# A nanobody against a Pirellulaceae BON domain-containing protein

The starting design was a nanobody that lay with its framework, CDR2 and CDR3 against the helices of its target, a BON domain-containing protein from Pirellulaceae.

Target sequence: MNRNLQSIEFRVKSSLTRVGCVDLIVTDFGDGDVEIAGHVDSYNDRVLAITVTRALPGVRRITDSMRH

Starting nanobody: QVQLVETGGGLVQAGGSLRLSCAASGRLSSDYAMAWFRQAPGTEREFVALIFRDGSTLYADSVKGRFVISRDNDKNMAYLQMNSLKSEDTAIYYCGALRLRYDSGSSIRVNFDYWGQGTQVTVSS

The two are predicted to dock like this:
Amino acid sequence: MNRNLQSIEFRVKSSLTRVGCVDLIVTDFGDGDVEIAGHVDSYNDRVLAITVTRALPGVRRITDSMRH
Amino acid sequence: QVQLVETGGGLVQAGGSLRLSCAASGRLSSDYAMAWFRQAPGTEREFVALIFRDGSTLYADSVKGRFVISRDNDKNMAYLQMNSLKSEDTAIYYCGALRLRYDSGSSIRVNFDYWGQGTQVTVSS
Repeated sequence: MNRNLQSIEFRVKSSLTRVGCVDLIVTDFGDGDVEIAGHVDSYNDRVLAITVTRALPGVRRITDSMRH
Repeated sequence: QVQLVETGGGLVQAGGSLRLSCAASGRLSSDYAMAWFRQAPGTEREFVALIFRDGSTLYADSVKGRFVISRDNDKNMAYLQMNSLKSEDTAIYYCGALRLRYDSGSSIRVNFDYWGQGTQVTVSS
């Protein structure tokens, strides 16, 4: 895997895409602080996105800006 | 102190089935959920399935329709029935116990309190 493509934003986005959470915007604020924004169709999809992101190494805090 | 122990992994032909079990060696109190993750060499650990205390479930798209998660709250057990297995399902499967909290400002906080050591699933073609 290309080292330039292994940013926390890329890793989070890749993991979200793999579980079907597409069209989400991931922003890395540094120090393990990430934001997830964009559209979700349900509360369950929102929970899935947060759970997948929290499980990745280096993620410490998630700001949930997703809209239903 | 709670420990989670995964069992049921092994070698299976493509198209076959396996059932994984996750046993908690202590009491998990309050509103925990149980989840399965998997990790193949050279990849990130990826979500597979989650089951809440009330029995509702979430699945990764890659396993929907093939995998079924379940739990037995009285026995502190979670199970993952894996059907129609494919070579891309080959991984170490980990069981986790997590709490979800609804913080002010509409945020959801997830904490993984416990993880198991994993069980290997190998799918041959």

Residues are numbered sequentially along each chain, not by an antibody scheme. Every structure and effect described here was computed, not measured.

In the framework, F37 touched target A55, and F47 rested on target V19, L48 and V52. Binder E44 and E46 formed salt bridges with target R11 and R18, respectively. From CDR2, F52 met target V47, while L58 covered target N44, V47 and L48. CDR3 followed the same helix, placing I108 on target Y43 and R46, V110 on target I50, T51 and R54, and F112 on target R54 and A55.

Each variant was made from the incumbent, the best design so far, and compared with it. Mutations always refer to the binder.

## CDR2 and CDR3 along the helix

L50G+L58F+S107F was computed to be negative for binding relative to the starting design, which stayed in place. Binder L50 had grazed target V47, L58 had sat on the helix, and S107 had brushed target D64. The variant had no reliable pose, so contacts could not explain the loss.

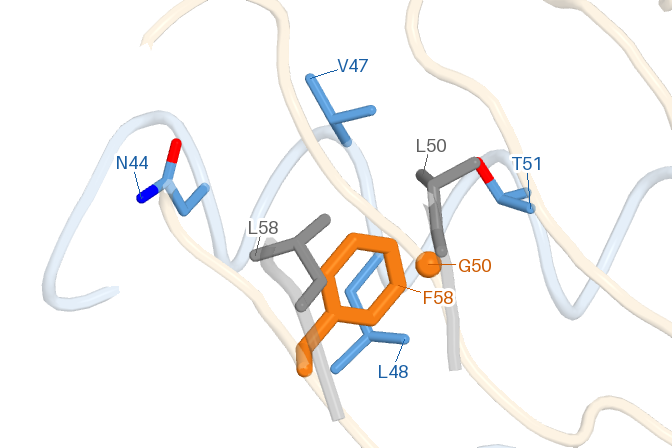
L58F and L50G near target N44, V47, L48 and T51, with old side chains gray, new ones orange and target residues blue. Throughout, dashed lines are the polar contacts of just the one model drawn; the text follows the consensus of the predictions, so the two can differ.

Scoring L58I+S107G+F112I suggested far better binding, and this variant became the incumbent. Both isoleucines kept their predecessors' partners, and G107 lightly touched target R46 and D64. Elsewhere, binder F47 gained target T51, binder W115 reached target A55, and binder I108 formed a backbone hydrogen bond to target D64. Reshaped hydrophobic side chains and a flexible glycine may have allowed closer seating, but no single mutation could be credited.

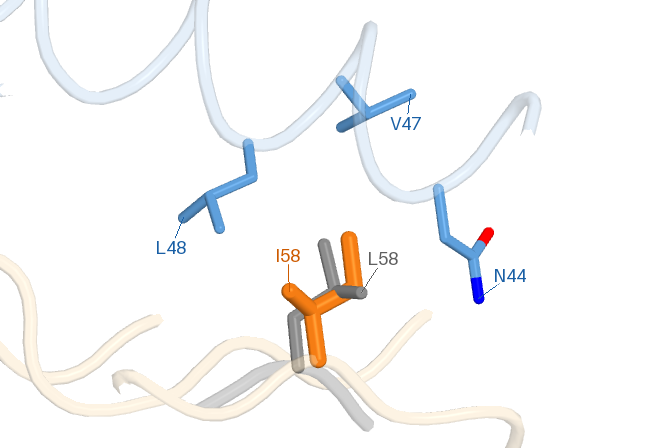
L58I beside target N44, V47 and L48.

## The hydrophobic patch around target V47 and I50

The prediction marked I108V+V110I as strongly affinity-reducing. In the incumbent, I108 lay against target Y43 and R46, and V110 against target I50 and R54. Although the mutations only removed a carbon at one position and added one at the other, no dependable pose emerged to show which mattered.

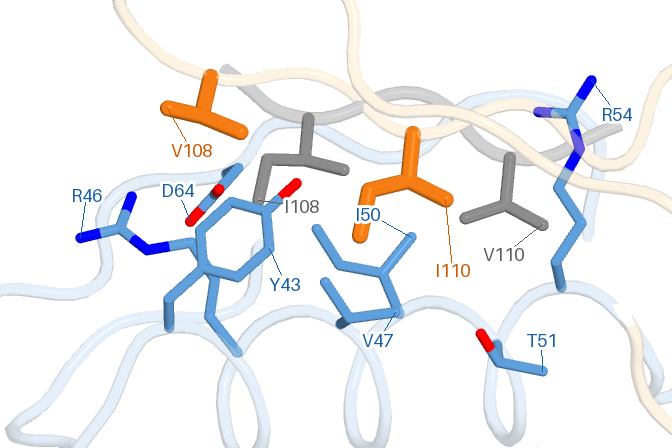
I108V and V110I with target Y43, R46, V47, I50, T51, R54 and D64.

Against this target, F52W+L98V+V110P was predicted to be highly unfavorable. Binder F52 had contacted target V47, L98 target T51, and V110 target I50 and R54. The variant could not be placed with confidence. Proline restricts the backbone and removes its amide hydrogen, which may have disturbed CDR3, although the bulkier tryptophan or shorter valine could also have contributed.

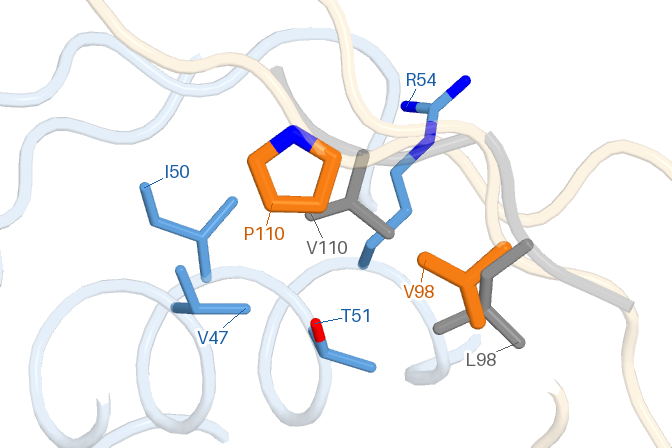
V110P and L98V near target V47, I50, T51 and R54.

With L50F+S106R+G107V introduced, predicted affinity fell sharply. The old contacts were all light: binder L50 with target V47 and T51, S106 with target D64, and G107 with target R46 and D64. Every replacement was larger, so crowding was plausible, but the new pose was too uncertain to confirm it.

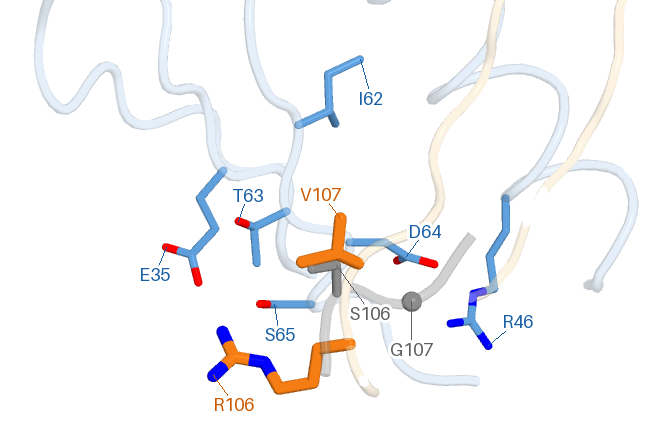
S106R and G107V laid onto the earlier pose, near target R46, I62, T63 and D64.

Compared with the incumbent, I58M+I108V+V110T was computed to be strongly negative for binding. Binder M58 exchanged target V47 for D45. V108 lost the packing on target Y43 and R46 and only skimmed target I62 and D64. T110 made a backbone hydrogen bond to target R54 but gave up packing there and on target I50. Thinner hydrophobic coverage of the helix probably contributed.

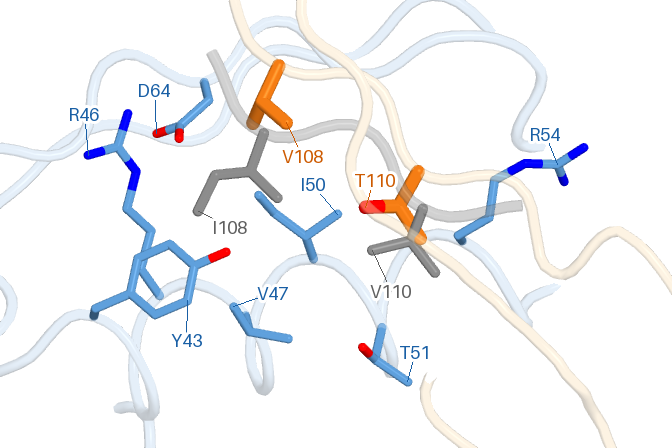
I108V and V110T among target Y43, R46, I50, R54 and D64.

Scoring V110I alone suggested poorer binding. Valine had bridged target I50 and R54, whereas isoleucine lay on target V47, I50 and T51. Both side chains are hydrophobic and beta-branched, meaning that they fork next to the backbone, so the cost likely came from size: the extra carbon seemed to draw this residue away from target R54.

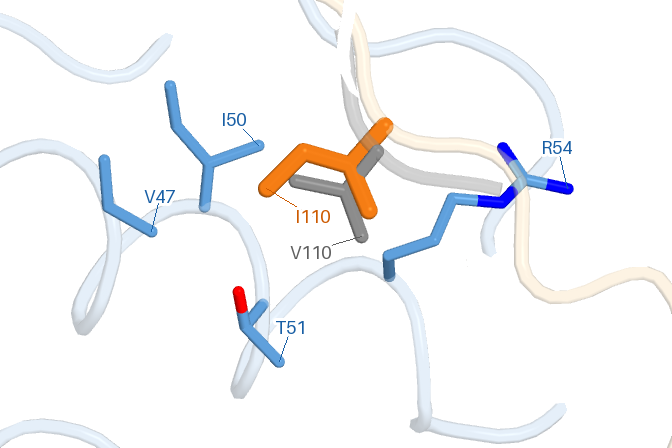
V110I beside target V47, I50, T51 and R54.

The prediction classed L100I+I108V as strongly affinity-enhancing, and both mutations were carried forward. Binder I100 kept the contact with target V47. V108 retained target Y43 and the backbone bond to target D64, while trading target R46 for the more hydrophobic V47 and I50. Binder V110 also gained a backbone hydrogen bond to target R54. The earlier losing variants containing I108V had both replaced V110, so its effect may have depended on that neighbor, though its share here could not be separated from that of L100I.

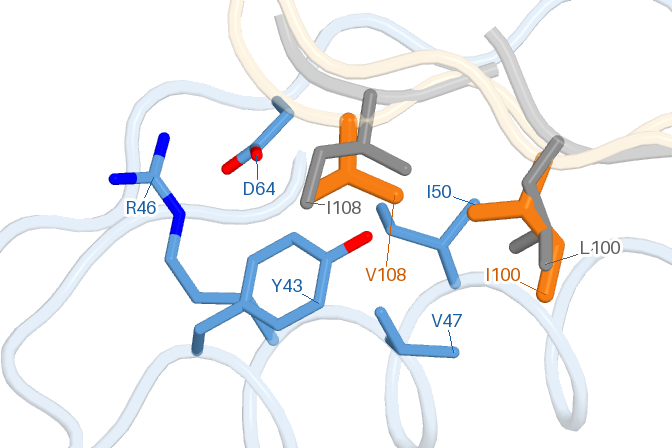
I108V and L100I with target Y43, R46, V47, I50 and D64.

## The flanks of CDR3 and neighboring CDR2

I112N was predicted to be favorable and gave the next incumbent. Isoleucine had rested on target R54 and A55, while asparagine made no lasting contact, and the pose shifted. Binder F37 gained target V52, L50 gained target T51, and I58 regained target V47. Meanwhile, binder I100 left target V47, and binder Y102 and V108 left target Y43. The benefit appeared indirect: giving up a hydrophobic contact may have freed the nanobody to settle better elsewhere.

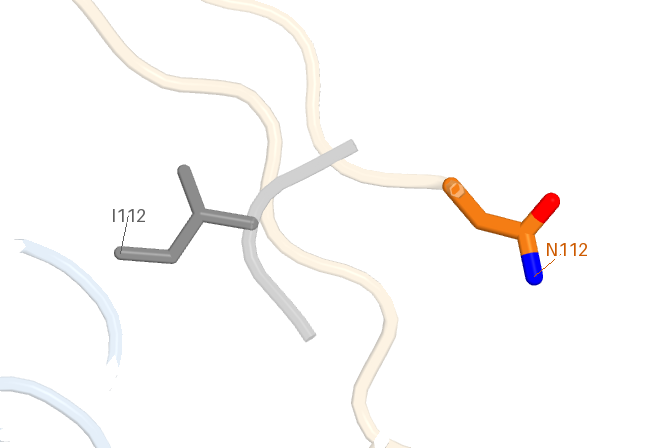
I112N with the old binder laid onto the new pose and no target residue close enough to draw.

Once F52V+I58A+S106T was introduced, modelled affinity dropped steeply. Binder V52 only grazed target N44 and V47, where phenylalanine had packed against the latter, and A58 touched target L48 instead of N44 and V47. S106 had shared a backbone-to-backbone hydrogen bond with target D64, whereas T106 made a backbone bond to target R61. Either the smaller CDR2 side chains or the altered hold on this target strand could have been responsible.

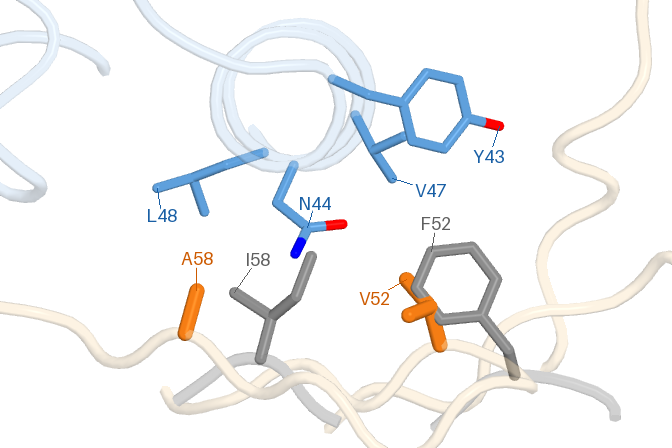
I58A and F52V near target Y43, N44, V47 and L48.

The computed effect of I58A+I100Y was strongly negative for binding. Binder A58 again left target N44 and V47 for L48. Where I100 had only brushed target R54, tyrosine packed against target V47 and I50 and hydrogen-bonded to target T51. However, binder F37 lost target V52, L50 lost target T51, and D103 lost its salt bridge to target R61. The tyrosine's new contacts apparently could not offset the wider losses.

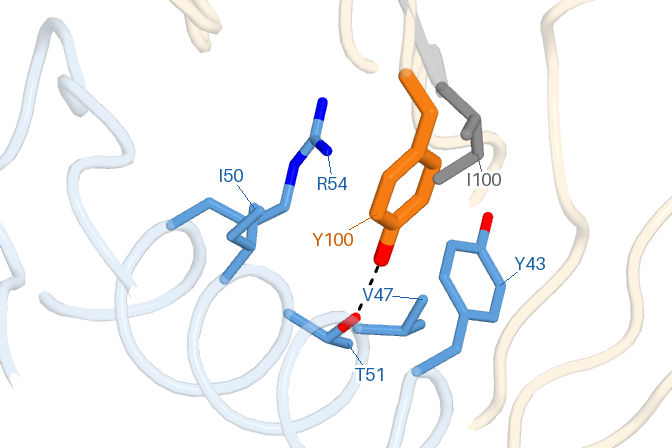
I100Y among target Y43, V47, I50, T51 and R54.

## CDR3 beside the target strand

Scoring F52M+D103S+V108T suggested essentially unchanged binding, and the incumbent stayed. Binder M52 left target V47 and barely reached N44, while S103 gave up the salt bridge with target R61. T108, similar in shape to valine, preserved both the packing on target I50 and the main-chain hydrogen bond with target I62. Unless the effects cancelled, neither the aromatic ring nor that salt bridge seemed essential.

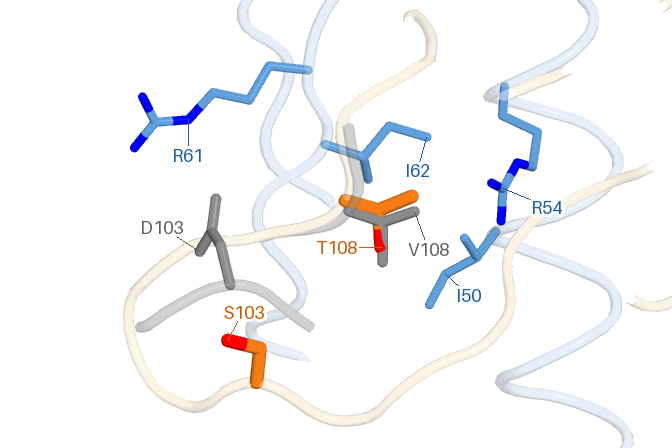
V108T and D103S with target I50, R54, R61 and I62.

V108N was labelled affinity-reducing by the prediction. Asparagine kept valine's contacts with target I50 and I62 and added a hydrogen bond to target R54. Yet binder L50 lost target T51, and binder Y102 moved from target D64 to Y43, giving up a hydrogen bond. Valine and threonine are beta-branched and suit an extended backbone, so asparagine may have supported the loop less well.

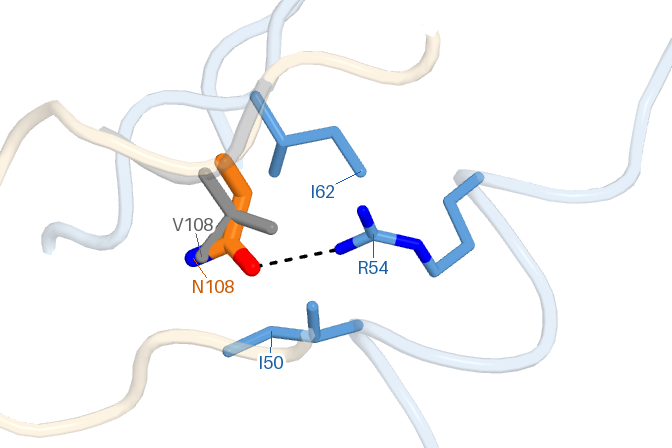
V108N beside target I50, R54 and I62.

I58A+V108E+R109W was modelled as highly unfavorable. Binder A58 once more exchanged target N44 and V47 for L48, and E108 lost valine's hold on target I50 and I62. Binder R109 had lain near the like charges of target R60 and R61, whereas in the shifted pose tryptophan met target Y43, R46, D64 and H68. A charge at position 108 probably suited target I50 poorly, although the other mutations could have shared the blame.

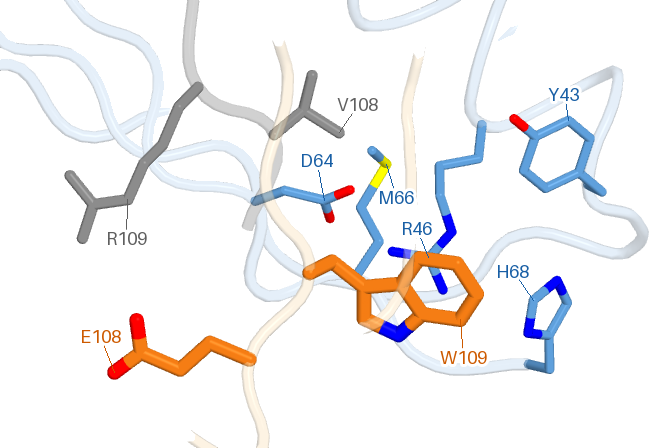
R109W and V108E near target Y43, R46, D64, M66 and H68, with the old binder laid onto the new pose.

With G107T introduced, predicted affinity held about steady, and glycine was retained. Glycine had skimmed target R61, I62 and T63. Threonine packed against target R61 and T63, but binder D103 lost its salt bridge to target R61. The gain and loss may have balanced, or both may have mattered little.

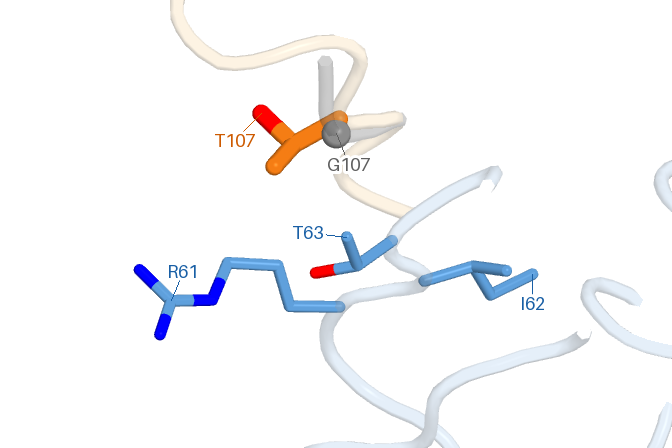
G107T alongside target R61, I62 and T63.

Relative to the incumbent, R109D+V110L+D113S was computed to be strongly negative for binding. Aspartate at 109 removed the like-charge pairing with target R60 and R61 but found no steady partner. Binder V110 had packed on target R54, V59 and R60 and shared a main-chain hydrogen bond with the last, while L110 touched only target R54 and I62. S113 lost the salt bridge to target R54, and the pose shifted. A loosened grip around that arginine plausibly outweighed any relief of repulsion.

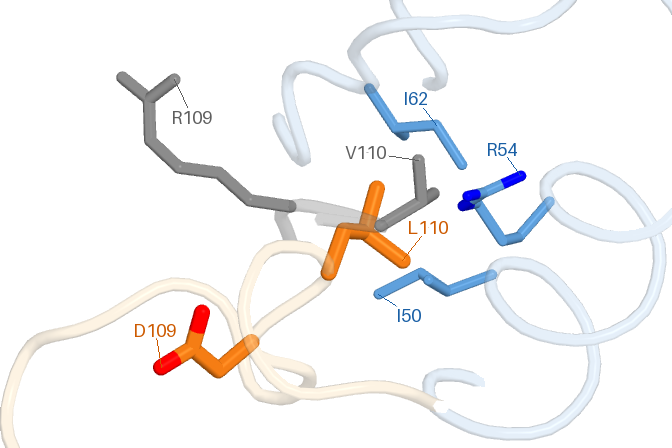
V110L and R109D near target I50, R54 and I62, with the old binder laid onto the new pose.

## The whole interface

The best design came from L58I+S107G+F112I, then L100I+I108V, then I112N. It had a confidently modelled interface and was predicted to bind far better than the start.

Final nanobody: QVQLVETGGGLVQAGGSLRLSCAASGRLSSDYAMAWFRQAPGTEREFVALIFRDGSTIYADSVKGRFVISRDNDKNMAYLQMNSLKSEDTAIYYCGALRIRYDSGSGVRVNNDYWGQGTQVTVSS

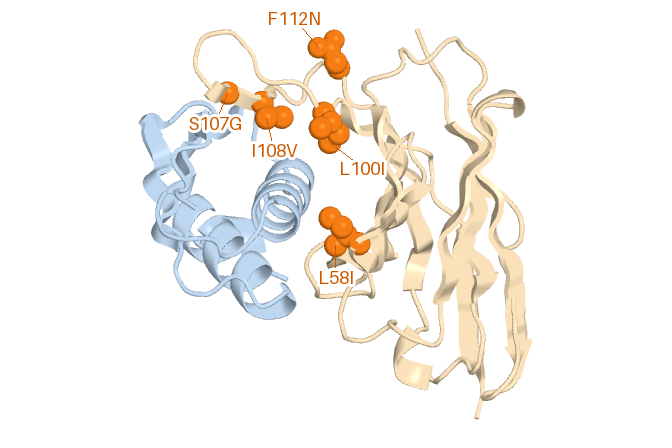
The final complex, with the target pale blue, the binder pale orange and side chains that differ from the start as orange spheres.

The predictions favored a binder that covered the target helix from N44 to A55 with hydrophobic side chains, here F37, F47, L50, I58 and W115. They also favored a CDR3 running along the neighboring strand and loop, with binder S106, V108 and V110 making main-chain hydrogen bonds to target D64, I62 and R60, respectively. Binder L98, R99 and the acidic D113 gathered around target R54.

At binder position 108, the predictions favored a small beta-branched residue over asparagine. Valine was preferred to isoleucine at 110, and polar asparagine to isoleucine at 112, while 107 accepted glycine or threonine. Alanine at 58, glutamate at 108, proline at 110 and removal of D113 looked best avoided, although each was seen only alongside other mutations. Overall, the predictions favored keeping helix packing and backbone pairing intact over adding a local contact at their expense.